Student: The target is a PhnB-like domain-containing protein from Niabella, or possibly one domain of it. Its binding site combines helices, strands and loops, with both hydrophobic and polar side chains.

The target sequence is: MNRIKSYLTFNGNCREAMIFYRGCLGGELHFLTLAESAAGMQLPEYMGSYILQASLRASGIEIIATDIVPEEGWHCGNNIALLMECQSLNELLTVYRRLGKEGISYQRVVPAAGGNYIGTLKDKFGIRWMLHFDAQINGR

The starting design, an 89-residue helical minibinder, is: SKSPEELEKARRLIRDLFRAAISMAENGASELDVYRVTAHAYSRLDEAPPLESDPEIQRLIREIERAFERRGFKSLKLLKERRAARRAQ

Predicted starting complex, target first:
Amino acid sequence: MNRIKSYLTFNGNCREAMIFYRGCLGGELHFLTLAESAAGMQLPEYMGSYILQASLRASGIEIIATDIVPEEGWHCGNNIALLMECQSLNELLTVYRRLGKEGISYQRVVPAAGGNYIGTLKDKFGIRWMLHFDAQINGR
Amino acid sequence: SKSPEELEKARRLIRDLFRAAISMAENGASELDVYRVTAHAYSRLDEAPPLESDPEIQRLIREIERAFERRGFKSLKLLKERRAARRAQ
Repeated sequence: MNRIKSYLTFNGNCREAMIFYRGCLGGELHFLTLAESAAGMQLPEYMGSYILQASLRASGIEIIATDIVPEEGWHCGNNIALLMECQSLNELLTVYRRLGKEGISYQRVVPAAGGNYIGTLKDKFGIRWMLHFDAQINGR
Repeated sequence: SKSPEELEKARRLIRDLFRAAISMAENGASELDVYRVTAHAYSRLDEAPPLESDPEIQRLIREIERAFERRGFKSLKLLKERRAARRAQ
């Protein structure tokens, strides 16, 4: 079965961002640093947290991330967002508040047609989120 | 444009990225990982045009190219072609 995973690129702050997401979403966080991959070379201290690959895995969530920017350079866009299907209104409200810390709220959590709840935001690392809860389907 | 301080920080970062790619190639890292770090170093260099002529960066570029050859990594040609294509736009 094919799966789509989030693949996020950060401009040097991947470790900070992924720790933040674990705090917001829970789960297990793993890092592969550039220093580990360059074994046998003493890298400067400022590169000790430079991330070749990070992964955050929680129930139904997988985020892969890196400090290795695309060949075209690093650019923050506005045409993609991560959609999280929350299992309860309380989870939606909690995650919205956590992700939005020091970020930008675009749409506060409000009821939508059909018993849905939706909130949208850009977090402090520039990632855009939509949080959704469907009370009729999820019963919570 | 970058300030002198920003340019010096970029110089150190770019040099260290190329050095890391060389070390990875010499210590058995995969072609994909070496490619990614090398391309990343080039991307940072492209953001700082004055640094293109830095003698140490040019020496490191020759060194990473030799490391690609020693490892039999065929992707060096692709990397250079893609970089050239982006710069022509």

How does the binder sit on this site?

Tutor: Binder helix 1 lies along the target's stretch from Leu34 to Tyr50. Helix 2 meets target Leu34 and the loop around Ile68 to Glu71, which helix 5 also reaches. All structures and binding effects here are computed, and none has been checked by experiment.

Student: Following R36I, how does the binder compare with the starting design?

Tutor: It is predicted to bind worse, so the start remains the running best. Arg36, on binder helix 2, hydrogen-bonds to target Tyr7 and rests against Ile68. Isoleucine lacks both the reach and the polar tip, which may explain the loss, though this design cannot be placed reliably on the target.

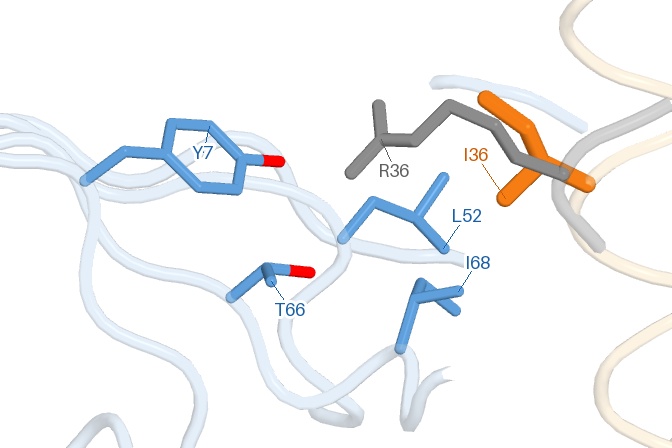
R36I is shown with the old side chain in gray, the new one in orange, and target Tyr7, Leu52, Thr66 and Ile68 in blue. Only one of the repeated predictions is pictured each time, with dashes for its possible hydrogen bonds; only those that persist from model to model count as bonds in the text.

Student: Is H40S expected to enhance or reduce affinity?

Tutor: It is expected to enhance it, and this design becomes the running best. His40, on binder helix 2, touches target Tyr50, Ile68 and Val69. Serine gives up a hydrogen bond to Tyr50 but keeps one to the Val69 backbone. A small polar group may serve that backbone without crowding the loop.

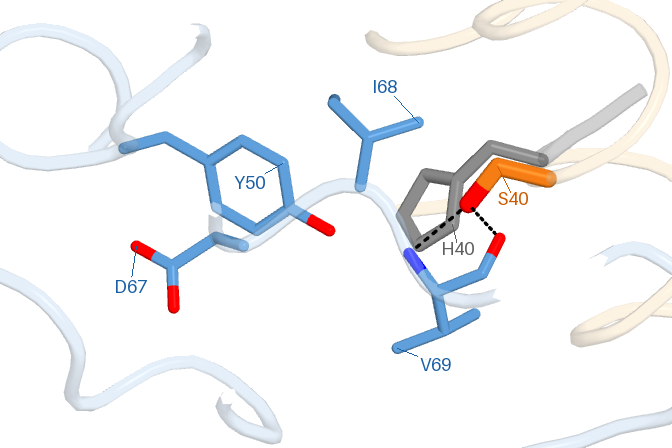
H40S is shown beside target Tyr50, Ile68 and Val69.

Student: What does S43A do to the strength of the complex?

Tutor: It strengthens the modelled complex greatly and is carried forward with H40S. Ser43, on binder helix 2, hydrogen-bonds to the backbone of target Pro70 and Gly73. Alanine loses both bonds but stays against target Glu71, which binder Ala39 now touches again. Alanine's preference for helices and lower cost of burial may outweigh those bonds.

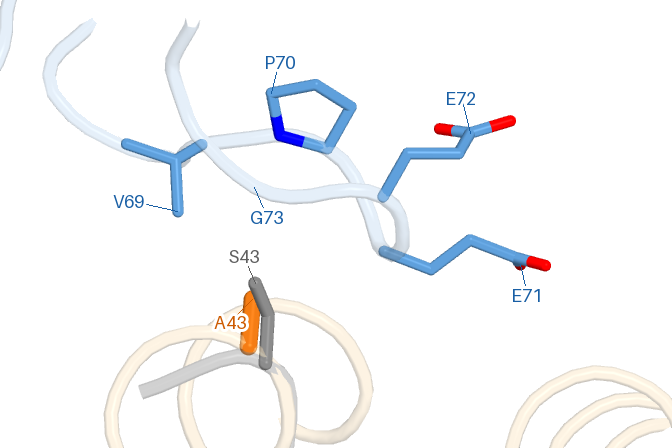
S43A is shown with the target loop from Val69 to Gly73.

Student: Does the design with R12E, L13M and R44K retain less affinity than the running best?

Tutor: Yes, it is predicted to retain far less. On binder helix 1, positions 12 and 13 both lose backbone hydrogen bonds to target Tyr46, and Met13 contacts target Tyr46 and Tyr50 in place of Met47 and Tyr50. Lys44, on helix 2, keeps arginine's contacts. That casts suspicion on helix 1 without isolating a cause.

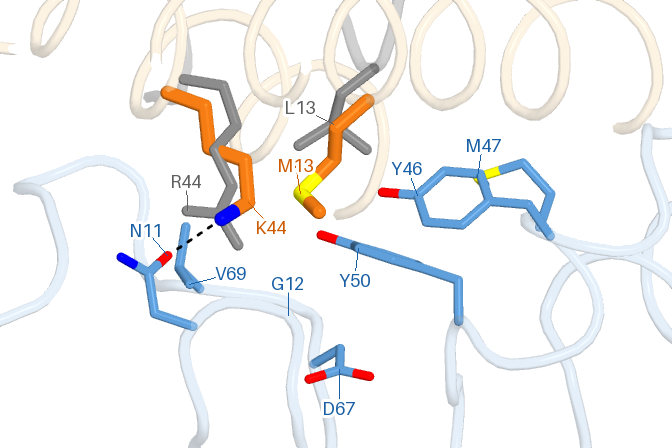
R44K and L13M are shown with target Asn11, Tyr46, Met47, Tyr50 and Val69.

Student: Does L13I alone favour or disfavour binding?

Tutor: It strongly disfavours predicted binding. Binder Leu13 lies against target Met47 and Tyr50 and makes the backbone hydrogen bond to Tyr46, whereas isoleucine keeps only the Tyr50 contact. The two are similarly hydrophobic, so shape probably matters: isoleucine branches closer to the backbone.

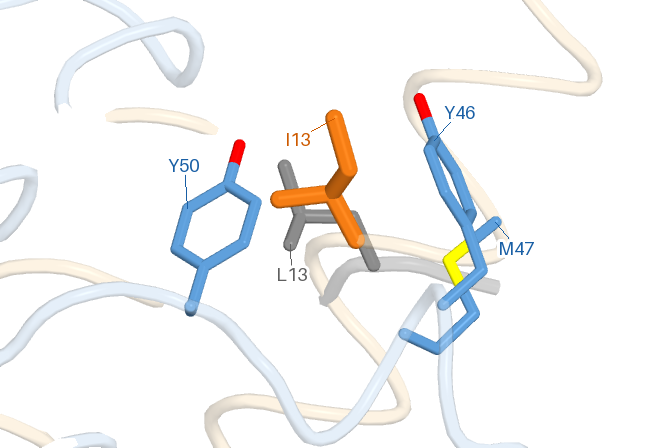
L13I is shown beside target Tyr46, Met47 and Tyr50.

Student: Does the E47D design outperform the running best?

Tutor: No, they are predicted to perform alike, and Glu47 stays. This residue of binder helix 2 only grazes target Gly73 and Trp74. The shorter aspartate has no lasting contact, while binder Arg44 gains a hydrogen bond to target Tyr50. There seems little to lose at this edge.

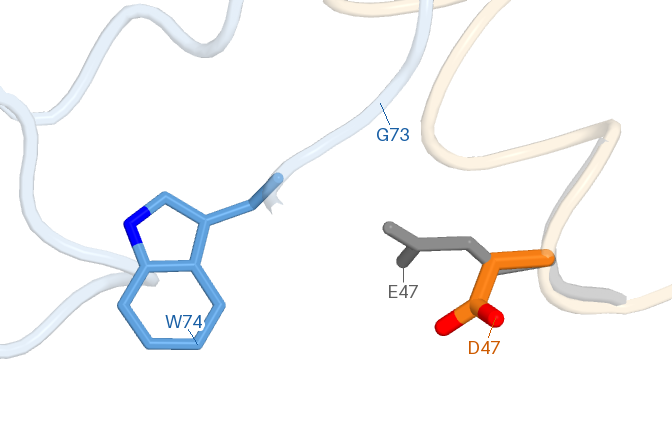
E47D is shown near target Gly73 and Trp74.

Student: Following A20Q, how does the binder compare with the running best?

Tutor: It is predicted to bind far worse. Ala20, on binder helix 1, sits against target Leu34. Glutamine also reaches target Leu43, but binder Leu13, Asp16 and Arg19 lose contacts with target Tyr46, Pro44 and Met41, respectively. The larger side chain probably wedges the helix away.

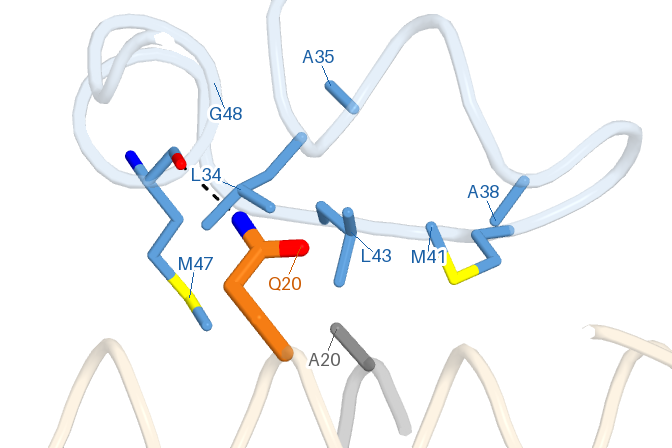
A20Q is shown among target Leu34, Ala38, Met41, Leu43 and Met47.

Student: Are Y35D, S40E and L79I together expected to enhance or reduce affinity?

Tutor: They are expected to reduce it sharply. In the running best, binder Tyr35 hydrogen-bonds to target Glu71, Leu79 on binder helix 5 leans on that same glutamate, and binder Ser40 bonds to the target's Val69 backbone. The variant has no dependable bound model. Two new acids near Glu71 could be repelled, but no mutation can be singled out.

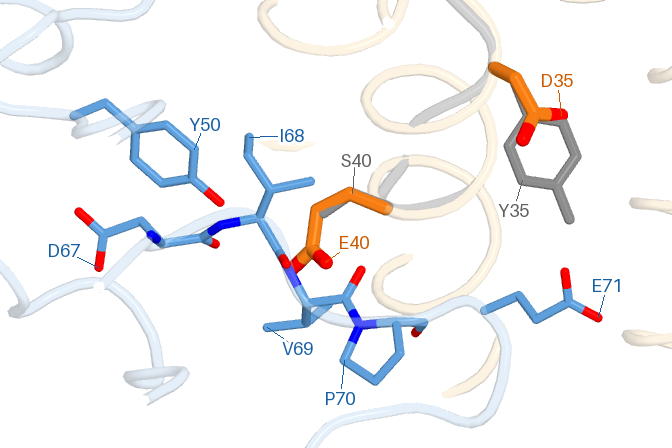
S40E and Y35D are laid onto the earlier design's pose, near target Tyr50, Ile68, Val69 and Glu71.

Student: What does A43Q do to the strength of the complex?

Tutor: It weakens the modelled complex greatly. Glutamine keeps alanine's contact with target Glu71 and adds Gly73, yet binder Ala39 and Leu79 leave Glu71, and binder Ser40 loses its hydrogen bond. Extra bulk here seems to unseat the target loop.

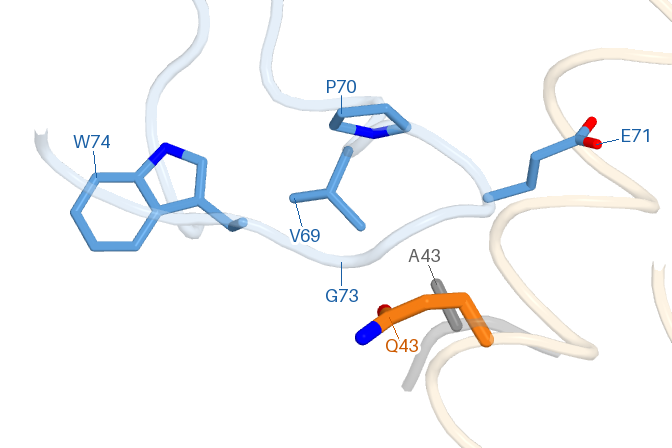
A43Q is shown with target Val69, Pro70, Glu71, Gly73 and Trp74.

Student: Does the design with L13Y, N27I and R44A retain less affinity than the running best?

Tutor: Yes, far less by prediction. A bulky ring replaces binder Leu13 beside target Met47 and Tyr50, and alanine removes the Arg44 side chain that meets target Asn11 and Val69. Binder Asn27 only brushes target Ala39. With no trustworthy placement for the variant, each mutation's share is unclear.

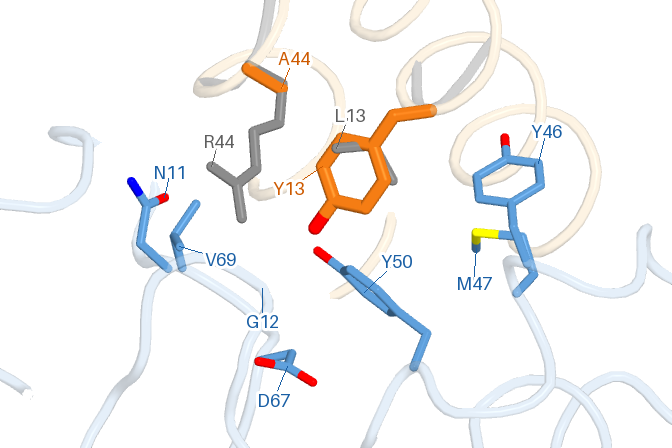
L13Y and R44A are laid onto the earlier design's pose, near target Asn11, Tyr46, Met47, Tyr50 and Val69.

Student: Does A10K favour or disfavour binding?

Tutor: It is predicted to do neither and is not kept. Position 10 is on binder helix 1, but neither alanine nor lysine engages the target steadily, which probably explains why the added size and charge are tolerated.

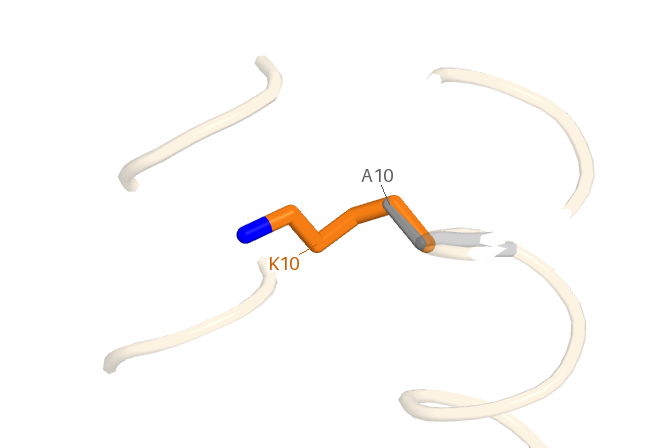
A10K is shown with no target residue close enough to be drawn.

Student: Does the V37E design outperform the running best?

Tutor: No, it is predicted to underperform by a wide margin. Val37, on binder helix 2, makes a hydrophobic contact with target Leu34. The variant's binding arrangement is uncertain, but burying a charged glutamate against leucine would likely be costly.

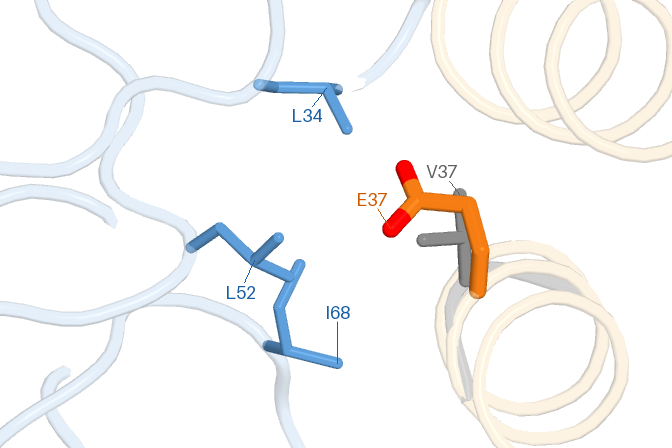
V37E is laid onto the earlier design's pose, beside target Leu34, Leu52 and Ile68.

Student: Following L13R, S23A and R82A, how does the binder compare with the running best?

Tutor: Its predicted binding is far worse. The mutations put a charge at the binder's hydrophobic position 13, trim Ser23 beside target Met41, and remove the salt bridge from Arg82 on binder helix 5 to target Glu71. The first and last look most damaging chemically, but no reliable complex emerges to support that.

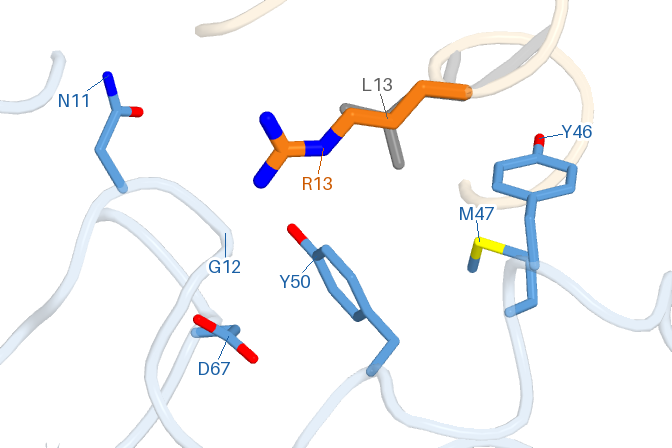
L13R is laid onto the earlier design's pose, near target Tyr46, Met47 and Tyr50.

Student: Are S23K, L32W and R87L together expected to enhance or reduce affinity?

Tutor: They are expected to enhance it, and all three join the running best. On binder helix 1, Ser23 touches only target Met41, while lysine's long chain also lies along Ala38 and Gly40. Binder Arg36 gains a contact with target Leu52. Binder positions 32 and 87 have no steady target contact before or after, so Lys23 is a plausible contributor, although the others could act indirectly.

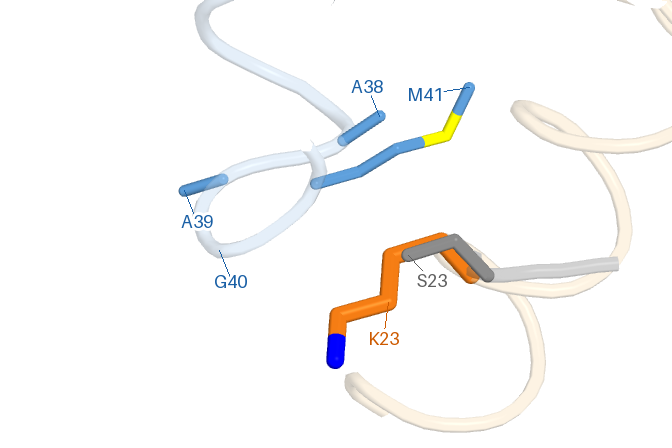
S23K is shown with target Ala38, Ala39, Gly40 and Met41.

Student: What does V37A do to the strength of the complex?

Tutor: It weakens the modelled complex. Alanine loses valine's contact with target Leu34 and only skims Ile68. Binder Leu13, Arg36 and Ser40 also lose some packing. Together with V37E, this suggests that position 37 needs enough hydrophobic bulk to fill its space.

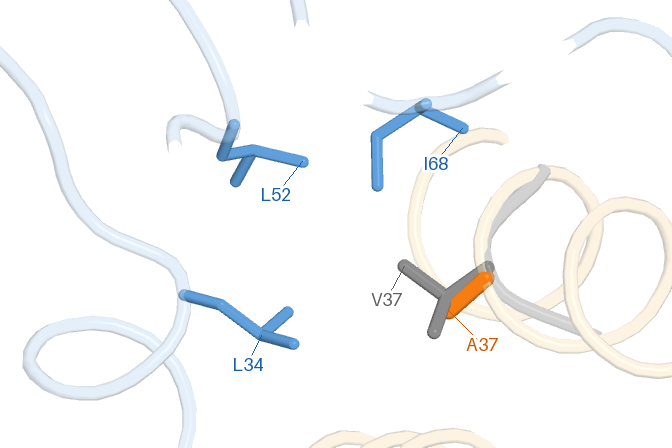
V37A is shown beside target Leu34, Leu52 and Ile68.

Student: Does the design with Y35R, L79F and R86A retain less affinity than the running best?

Tutor: Yes, its computed affinity is far lower. Binder Phe79 still touches target Glu71, but that glutamate loses its hydrogen bond from binder Tyr35, the salt bridge and backbone hydrogen bond from Arg86, and the salt bridge from unchanged Arg82. Arg35 offers no steady replacement. Dismantling this network is the likely cause.

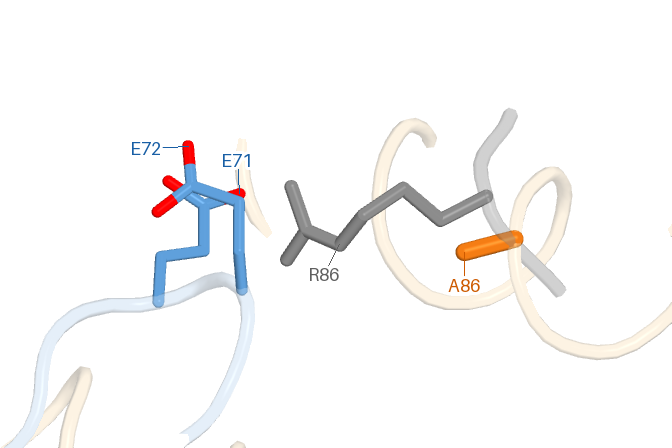
R86A is shown with target Glu71 and Glu72.

Student: Do A20L, K23R and L79Y together favour or disfavour binding?

Tutor: They strongly disfavour predicted binding. Binder Leu20 reaches beyond target Leu34 to Ala38 and Met41, binder Arg23 keeps only Met41, and binder Tyr79 stays on target Glu71. Meanwhile Leu17, Arg19 and Met24 on binder helix 1 each lose a contact. The resemblance to A20Q suggests crowding at position 20, though the other mutations may contribute.

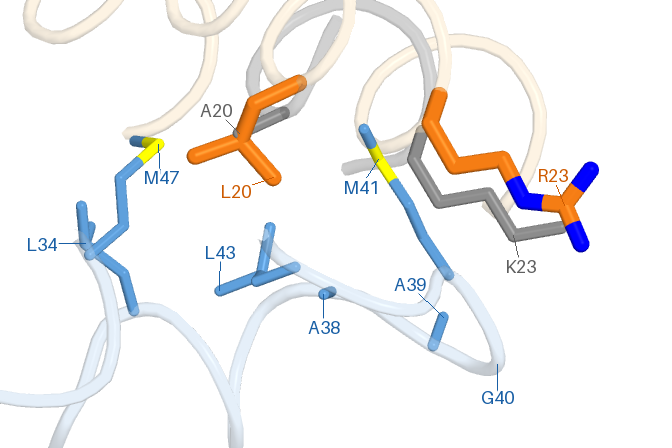
A20L and K23R are shown with target Leu34, Ala38, Gly40 and Met41.

Student: Does the R44Y design outperform the running best?

Tutor: No, their predicted binding is alike, so binder Arg44 stays. Tyrosine preserves the hydrogen bond to target Asn11 and the packing against Val69. Elsewhere, binder Leu17 and Asn27 gain interactions while Leu13 and Ser40 lose some, perhaps cancelling out.

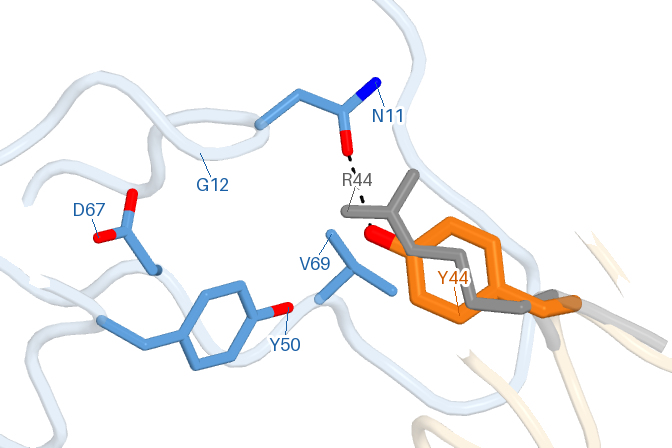
R44Y is shown with target Asn11, Tyr50, Asp67 and Val69.

Student: Following R44K alone, how does the binder compare with the running best?

Tutor: It is predicted to bind comparably, and the mutation is not kept. Like arginine, lysine hydrogen-bonds to target Asn11 and lies against Val69. This suggests that the earlier loss with R12E, L13M and R44K comes from helix 1, although the running best has since changed.

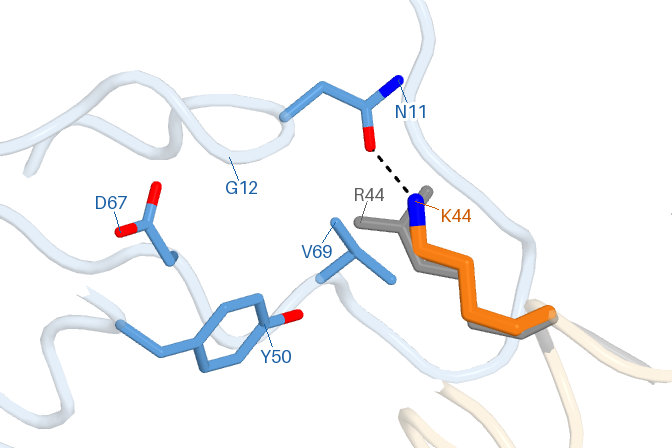
R44K is shown with target Asn11, Tyr50, Asp67 and Val69.

Student: Which design is best overall?

Tutor: The one carrying S23K, L32W, H40S, S43A and R87L. It is predicted to bind far better than the start, and its interface is modelled with confidence.

Its sequence is: SKSPEELEKARRLIRDLFRAAIKMAENGASEWDVYRVTASAYARLDEAPPLESDPEIQRLIREIERAFERRGFKSLKLLKERRAARLAQ

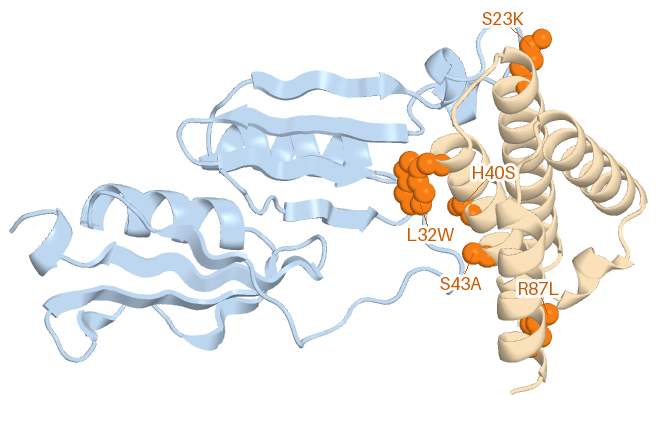
The final complex is shown with the target in pale blue, the binder in pale orange, and side chains that differ from the start as orange spheres.

Student: What does this target want from a binder?

Tutor: On binder helix 1, the predictions favour leucine at 13 against target Tyr50 and a small alanine at 20 against target Leu34. Lysine at 23 appears to suit the target's loop from Ala38 to Met41, though its benefit is seen only alongside two other mutations.

On binder helix 2, they favour arginine at 36 to reach target Tyr7 and hydrophobic valine at 37 to cover Leu34. Small residues do best facing the target's loop from Ile68 to Glu71, with serine at 40 and alanine at 43. Position 44 accepts arginine, lysine or tyrosine, all long and able to donate a hydrogen bond. The predictions also favour surrounding target Glu71 with binder Tyr35, Leu79, Arg82 and Arg86, though that evidence comes from combined mutations.

They argue against bulk at binder positions 20, 40 and 43, reshaping Leu13, shrinking or charging Val37, and stripping target Glu71 of its partners. An added contact at one position is a poor trade in these models when its neighbours lose theirs.